Researcher: The target is ribonuclease VapC: MIHLDTSVLVDALTGPRRSARALRRAIEQGERILLSTLVVYEWLRGPRSDEELAAQEALFPRESAVAFGREEAALAATLYRAVRRPRGREIDLAVAACAITHGAQFWTLNSEDFRDVPELALFAPGGA

The starting nanobody, numbered sequentially along its chain, is: EVQLVESGGGLVQAGGSLRLSCAASGSISSFLFAGWYRQAPGKQRVVVASIRSDGATFYSNSVKGRFTISRDNAKNTVYLQMNSLKPEDTAVYYCWLLDLDFESYWGQGTQVTVSS

The two are predicted to dock like this:
């Protein structure tokens, strides 16, 4: 089970679609892919074409997004107190909390920004 | 370039059924997803149903239990069986394919009108 960060979603579905092949491979291998409603928010507020929105809805329908609810809020607050430089990272920590509460590996293009987050398992595409 | 042609739309009474077909000009087995979107007057185009290359299906909550998506790779055709139709299902229905590079291809649309 893999939770996508917004960075991977954008890199897979927009521009040169550099992450598309890795994401397609994960889907074809039967991996369950999750988006939280926070990632959906970041995706929809950006400059998306109708084609990019259609692709996102086919792959990861908003109806199937996992909520940022009470459990995630409590965990996000715990993570905020646990990391050394939490200011400016509020959304990132909230998304990470969604991945942790669902037992998912977290897939991001910014893995160095998440290495200090306790209990977060990072996904490494293409290998180990 | 893949061309998509929808058929099977029309006027039907509430509670009735229609079957939409989408004929592709090329092999649909090479696409990651096939599906149906709809657009009601004054509203955004939204997903109705999709089917992945391995046969996994998705249905929006508004149609779950009433609509069935299927495909026939030999005929390069995608189907939407629509049962228990409601006036709220009135829309232009668009066939759609998503290729392995996540590029979308759209049909011209077919009108479905459900009268009370």
């Amino acid at each position: 089970m893999i939770h996508l960060d917004t960075s991977v979603l954008v890199d897979a579905l927009t521009g040169p679609r550099r992450s598309a092949r890795a994401l397609r491979r994960a889907i074809e291998q039967g991996e369950r892919i999750l988006l939280s409603t926070l990632v959906v928010y970041e995706w929809l507020r950006g400059p998306r074409s109708d084609e990019e929105l259609a692709a996102q809805e086919a792959l990861f329908p908003r109806e199937s997004a996992v909520a940022f609810g009470r459990e995630e809020a409590a965990l996000a607050a715990t993570l905020y107190r646990a990391v050394r430089r939490p200011r400016g990272r509020e959304i990132d920590l909230a998304v990470a909390a969604c991945a942790i509460t669902h037992g998912a590996q977290f897939w991001t293009l910014n893995s160095e920004d998440f290495r200090d987050v306790p209990e977060l398992a990072l996904f490494a595409p293409g290998g180990a | 370039e893949v061309q998509l042609v929808e058929s099977g739309g029309g006027l039907v009474q509430a509670g009735g059924s229609l079957r939409l077909s989408c004929a592709a000009s090329g092999s649909i087995s090479s696409f990651l997803f096939a599906g149906w979107y709809r657009q009601a007057p004054g509203k955004q185009r939204v997903v109705v149903a999709s089917i992945r290359s391995d046969g996994a299906t998705f249905y929006s909550n508004s149609v779950k239990g009433r609509f069935t998506i299927s495909r026939d790779n030999a005929k390069n055709t995608v189907y939407l069986q629509m049962n228990s139709l409601k006036p709220e299902d009135t829309a232009v229905y668009y066939c759609w394919l998503l290729d392995l590079d996540f590029e979308s291809y759209w049909g011209q649309g077919t009108q479905v009108t459900v009268s009370s």

Modeller: Every structure and binding effect here is computed rather than measured.

Researcher: The first mutant combines F58H and F102W. The binder's F58, in CDR2, rests on target P61, while F102, in CDR3, nestles among target A12, L13, A20, L23, R24 and L59. Is the pair likely to harm binding?

Modeller: Yes, it is predicted to be harmful, so the starting sequence remains the working design. No reliable bound structure emerges. Histidine is more polar than phenylalanine and tryptophan is bulkier, so either could disturb a nonpolar contact, but this mutant cannot separate them.

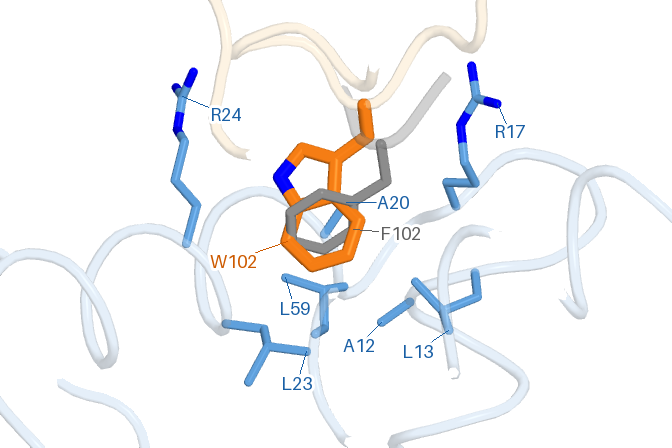
F102W is shown with target A12, L13, R17, A20, L23, R24 and L59, with the old side chain gray, the new one orange and target residues blue. Throughout, dashed lines are the polar contacts of just the one model drawn; some don't hold up in repeat predictions, and the text doesn't count them.

Researcher: Next come S50A and L100Y. In CDR2, S50 only grazes target A58. In CDR3, L100 lies against target R24, with a backbone hydrogen bond to it. Is this mutant predicted to bind more strongly?

Modeller: No, it is predicted to bind far more weakly, and neither mutation is kept. Its placement on the target is too uncertain to give contacts. Tyrosine may fit poorly beside R24, or the serine hydroxyl may matter more than its slight contact suggests.

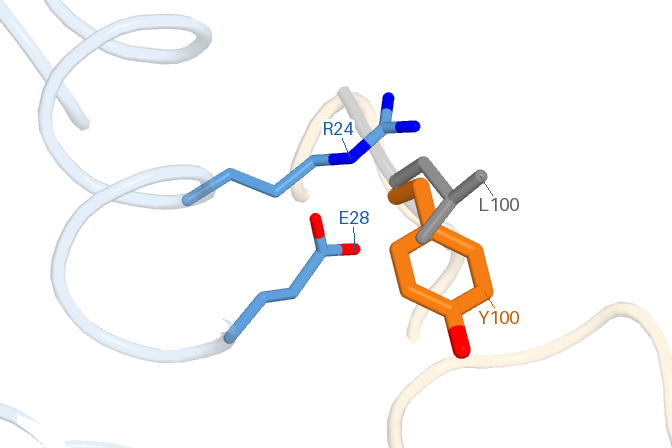
L100Y is shown beside target R24 and E28.

Researcher: The binder's A56, in CDR2, has no consistent contact with the target. Would swapping the working design for the A56I mutant improve our hit?

Modeller: No, the prediction is a lateral change, so alanine stays. Isoleucine makes no lasting contact either, probably because this position is too far from the target for extra bulk to matter.

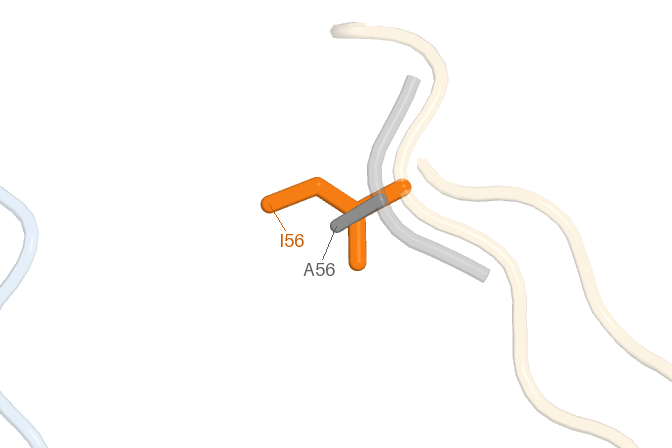
A56I is shown with no target residue near enough to draw.

Researcher: R52V changes a CDR2 arginine that leans on target I27. Is that likely to hurt the interaction?

Modeller: Yes, it is predicted to hurt badly, and R52 is retained. There is no dependable model of the mutant complex. Valine might seem a natural partner for isoleucine, but it is short, and arginine's long hydrocarbon stem may supply the reach needed to meet I27.

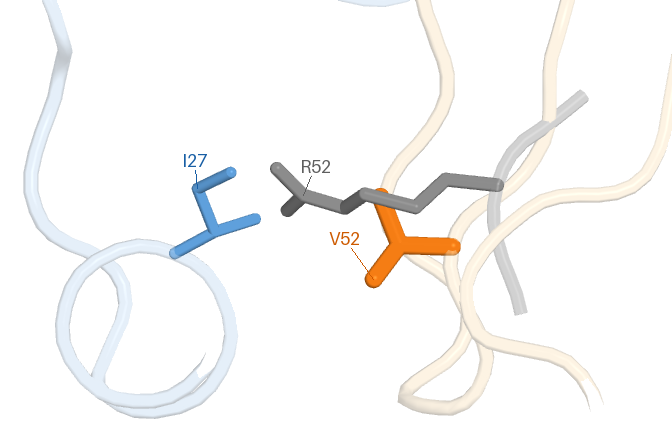
R52V is shown with target I27.

Researcher: In CDR3, F102 occupies the largely nonpolar pocket around target L13, L23 and L59, and E103 forms a salt bridge with target R17. Explain what F102Y together with E103D does to binding.

Modeller: The pair impairs predicted binding and is dropped. The new contacts cannot be assigned with confidence. Both mutations look conservative, but tyrosine could bury a hydroxyl among leucines, and the shorter aspartate could reach R17 less easily. Either or both may be responsible.

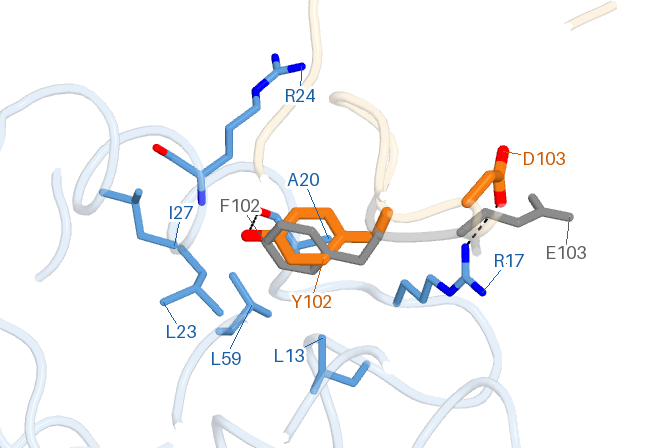
F102Y and E103D are shown with target L13, R17, A20, L23, R24, I27 and L59.

Researcher: Back in CDR2, F58 sits on P61, in a target loop. Is binding better after F58W, or not?

Modeller: Not better; it is computed to be about the same, so F58 stays. Tryptophan keeps the P61 contact and also touches target E63. Aromatic rings stack well against proline, and phenylalanine may already cover the useful surface.

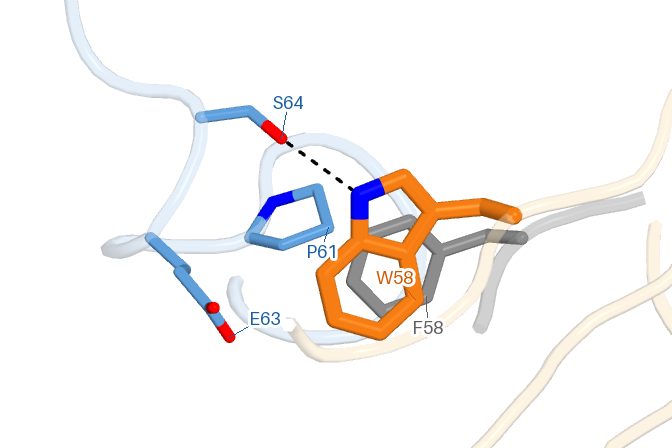
F58W is shown with target P61, E63 and S64.

Researcher: Now take F102W alone, replacing the ring that sits among target A12, L13, A20, L23, R24 and L59. Is it likely to be harmful?

Modeller: Yes, the prediction is weaker binding, and the working design keeps F102. The mutant yields no trustworthy bound arrangement. My inference is that this pocket between target helices has too little room for the larger ring. F102W could thus account for the first mutant's loss, though that does not show F58H to be harmless.

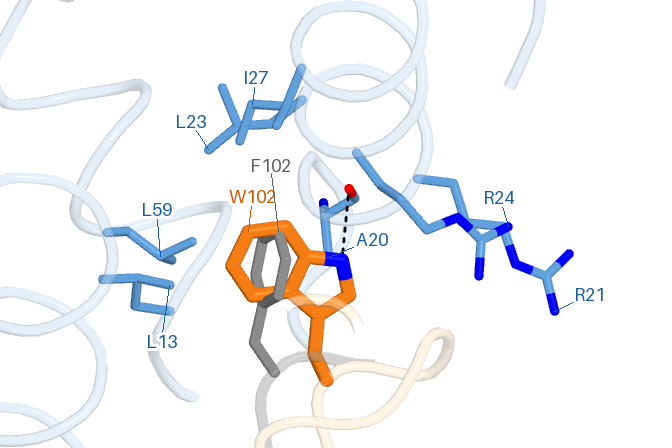
F102W is shown among target L13, A20, R21, L23, R24, I27 and L59.

Researcher: The binder's L98, in CDR3, presses against A55 and L59 on a target helix. Is the L98Y mutant predicted to bind more strongly?

Modeller: No, it is expected to bind more weakly, so leucine remains. Where the tyrosine would sit is unresolved. A long, rigid ring with a polar tip plausibly suits this alanine and leucine surface less well than a compact aliphatic side chain.

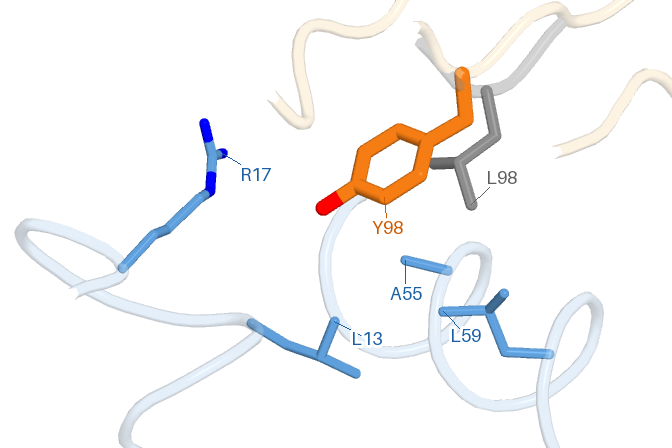
L98Y is shown with target L13, R17, A55 and L59.

Researcher: S104, in CDR3, touches target E51. Would swapping the working design for the S104G mutant improve our hit?

Modeller: Yes, it is a predicted improvement and becomes the working design. Glycine has no persistent target contact, but the binder's W96 gains one with target A55. Removing the side chain, or freeing the backbone, may let CDR3 settle better against that helix.

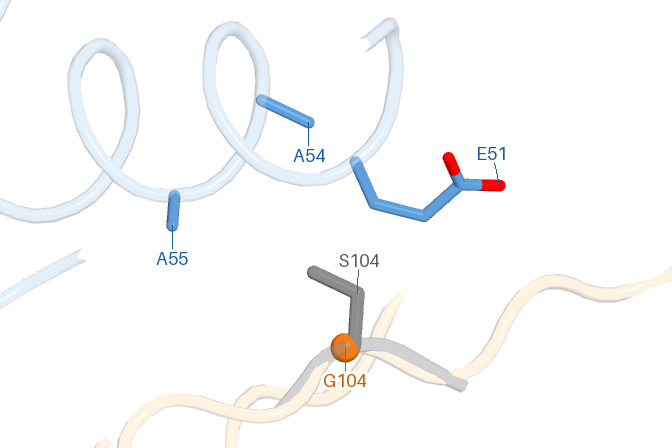
S104G is shown with target E51, A54 and A55.

Researcher: With S104G in place, E103R reverses the charge of the binder residue that pairs with target R17. Is that likely to hurt the interaction?

Modeller: No, the modelled interaction stays about the same, and the mutation is not adopted. R103 lies against R17 despite their like charges. Arginines can stack, which might offset some repulsion, or the salt bridge may have been worth little to begin with.

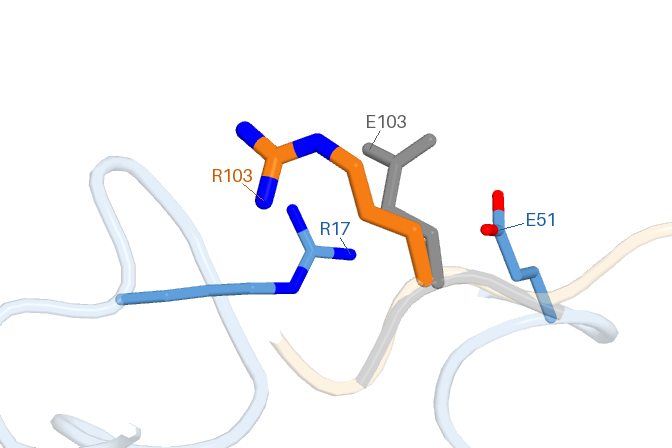
E103R is shown with target R17 and E51.

Researcher: E103T replaces the same glutamate, salt-bridged to target R17, with a small neutral residue. Explain what it does to binding.

Modeller: It leaves predicted binding essentially unchanged, so E103 stays. Threonine makes a hydrogen bond to R17 instead. Together with the arginine result, this suggests that a negative charge is dispensable here.

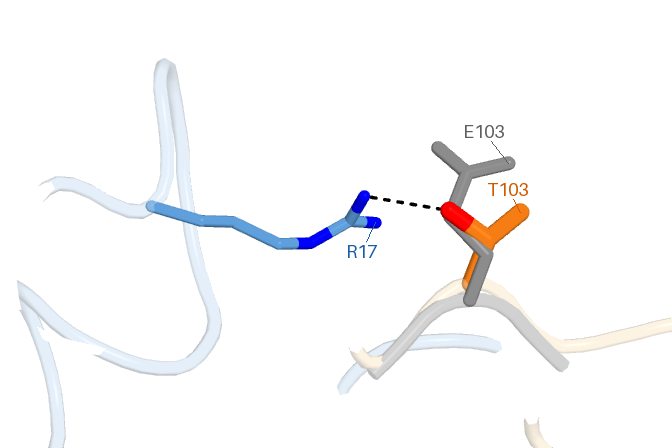
E103T is shown beside target R17.

Researcher: In the working design, the binder's F58 now contacts both P61 and E63 of the target. Is binding better after F58L, or not?

Modeller: It is predicted to be worse, and phenylalanine is kept. Leucine still meets P61 but not E63. Elsewhere, binder F33 loses its contact with target A58, while binder D101 gains a backbone hydrogen bond to target R17. Since tryptophan is tolerated and leucine is not, this position seems to prefer a broad aromatic face.

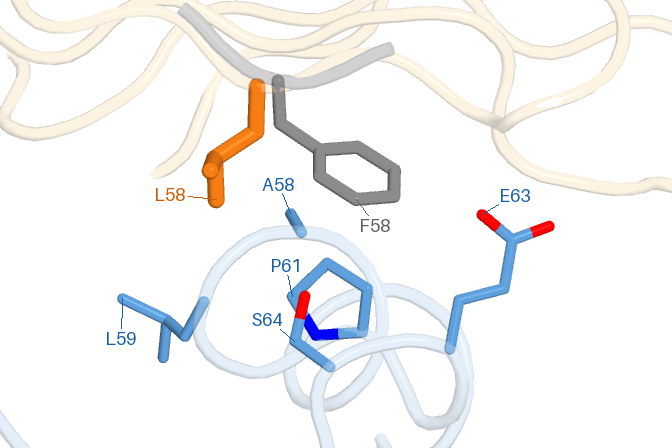
F58L is shown with target A58, L59, P61, E63 and S64.

Researcher: E103L puts a nonpolar side chain where the binder's glutamate bridges to target R17. Is it likely to be harmful?

Modeller: No, it is predicted to be neutral, and the working design is unchanged. Leucine simply rests against R17. Acidic, basic, polar and nonpolar residues all fare alike here, perhaps because the salt bridge barely repays the cost of stripping water from its charges.

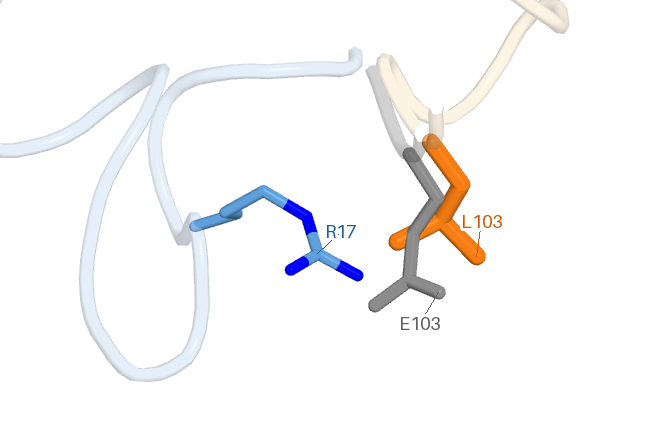
E103L is shown next to target R17.

Researcher: In CDR1, F33 lies against target A58 and L59. Is the F33I mutant predicted to bind more strongly?

Modeller: Yes, it is predicted to bind far more strongly, and F33I joins S104G in the working design. Isoleucine touches the same target residues, so the new contacts come from its neighbours. Binder L32 now meets target I27, and binder S50 and R52 form hydrogen bonds to the backbone of target A58 and I27, respectively. The phenyl ring may have been holding the surfaces apart, with the smaller isoleucine letting them close.

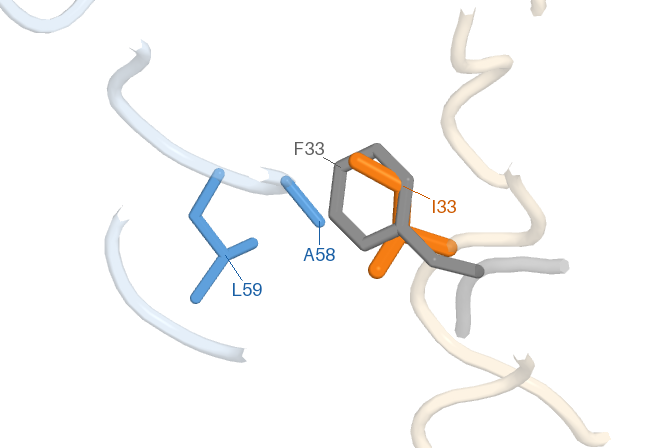
F33I is shown with target A58 and L59.

Researcher: Consider L32F with W96Y. In CDR1, L32 touches target I27, and in CDR3, W96 covers target A54, A55 and A58. Would swapping the working design for this mutant improve our hit?

Modeller: Yes, it is a computed improvement, and both mutations are carried forward. F32 spreads across target R24, I27, E28 and L59. Y96 stays against A54 and A58 and hydrogen-bonds to the backbone of A55. In exchange, binder S50 loses its hydrogen bond to the backbone of target A58, and R52 loses those to the backbone of target I27 and E31. The wider packing and the new bond may outweigh these losses, but neither mutation is tried alone, so neither can take the credit.

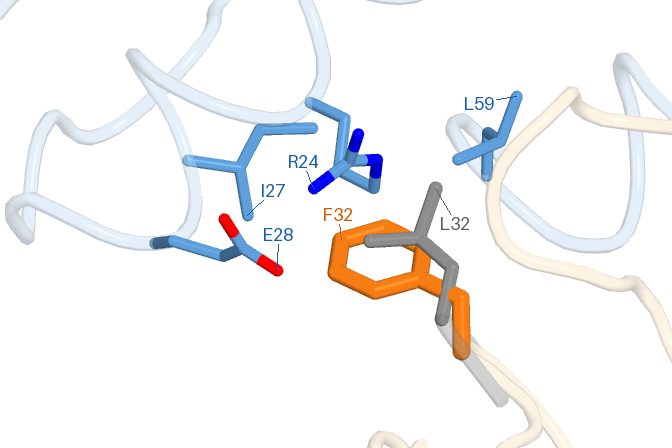
L32F is shown with target R24, I27, E28 and L59.

Researcher: Which design is best overall?

Modeller: The one carrying L32F, F33I, W96Y and S104G. It is predicted to bind far better than the start, and its interface is modelled with confidence. Its sequence is: EVQLVESGGGLVQAGGSLRLSCAASGSISSFFIAGWYRQAPGKQRVVVASIRSDGATFYSNSVKGRFTISRDNAKNTVYLQMNSLKPEDTAVYYCYLLDLDFEGYWGQGTQVTVSS

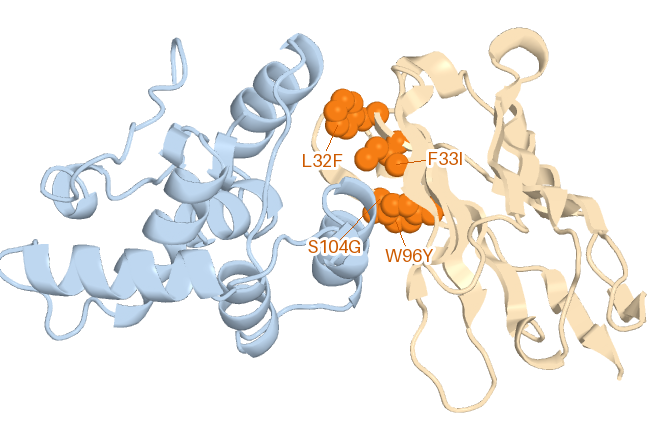
The whole final complex is shown with the target pale blue, the binder pale orange and the side chains that differ from the start as orange spheres.

Researcher: What does this target want from a binder?

Modeller: The predictions favor closely fitted, mostly nonpolar side chains on its helices. The binder's F102 fills the pocket around target L13, L23 and L59. The target stretch from A54 to L59 suits compact aliphatic residues at binder positions 33 and 98, with framework Y37 and W106 also in contact, though untested. Near target I27, the long R52 is favored, and the target loop at P61 suits phenylalanine or tryptophan at binder position 58. Glycine is favored at 104, as are F32 and Y96 when taken together.

The predictions argue against tryptophan at 102, tyrosine at 98, valine at 52 and leucine at 58, and against the pairs S50A with L100Y and F102Y with E103D. The single mutations at 56 and 103 make little difference, even when they remove a salt bridge. Among these mutants, predicted binding responds most to the size and shape of the side chains that pack against the target.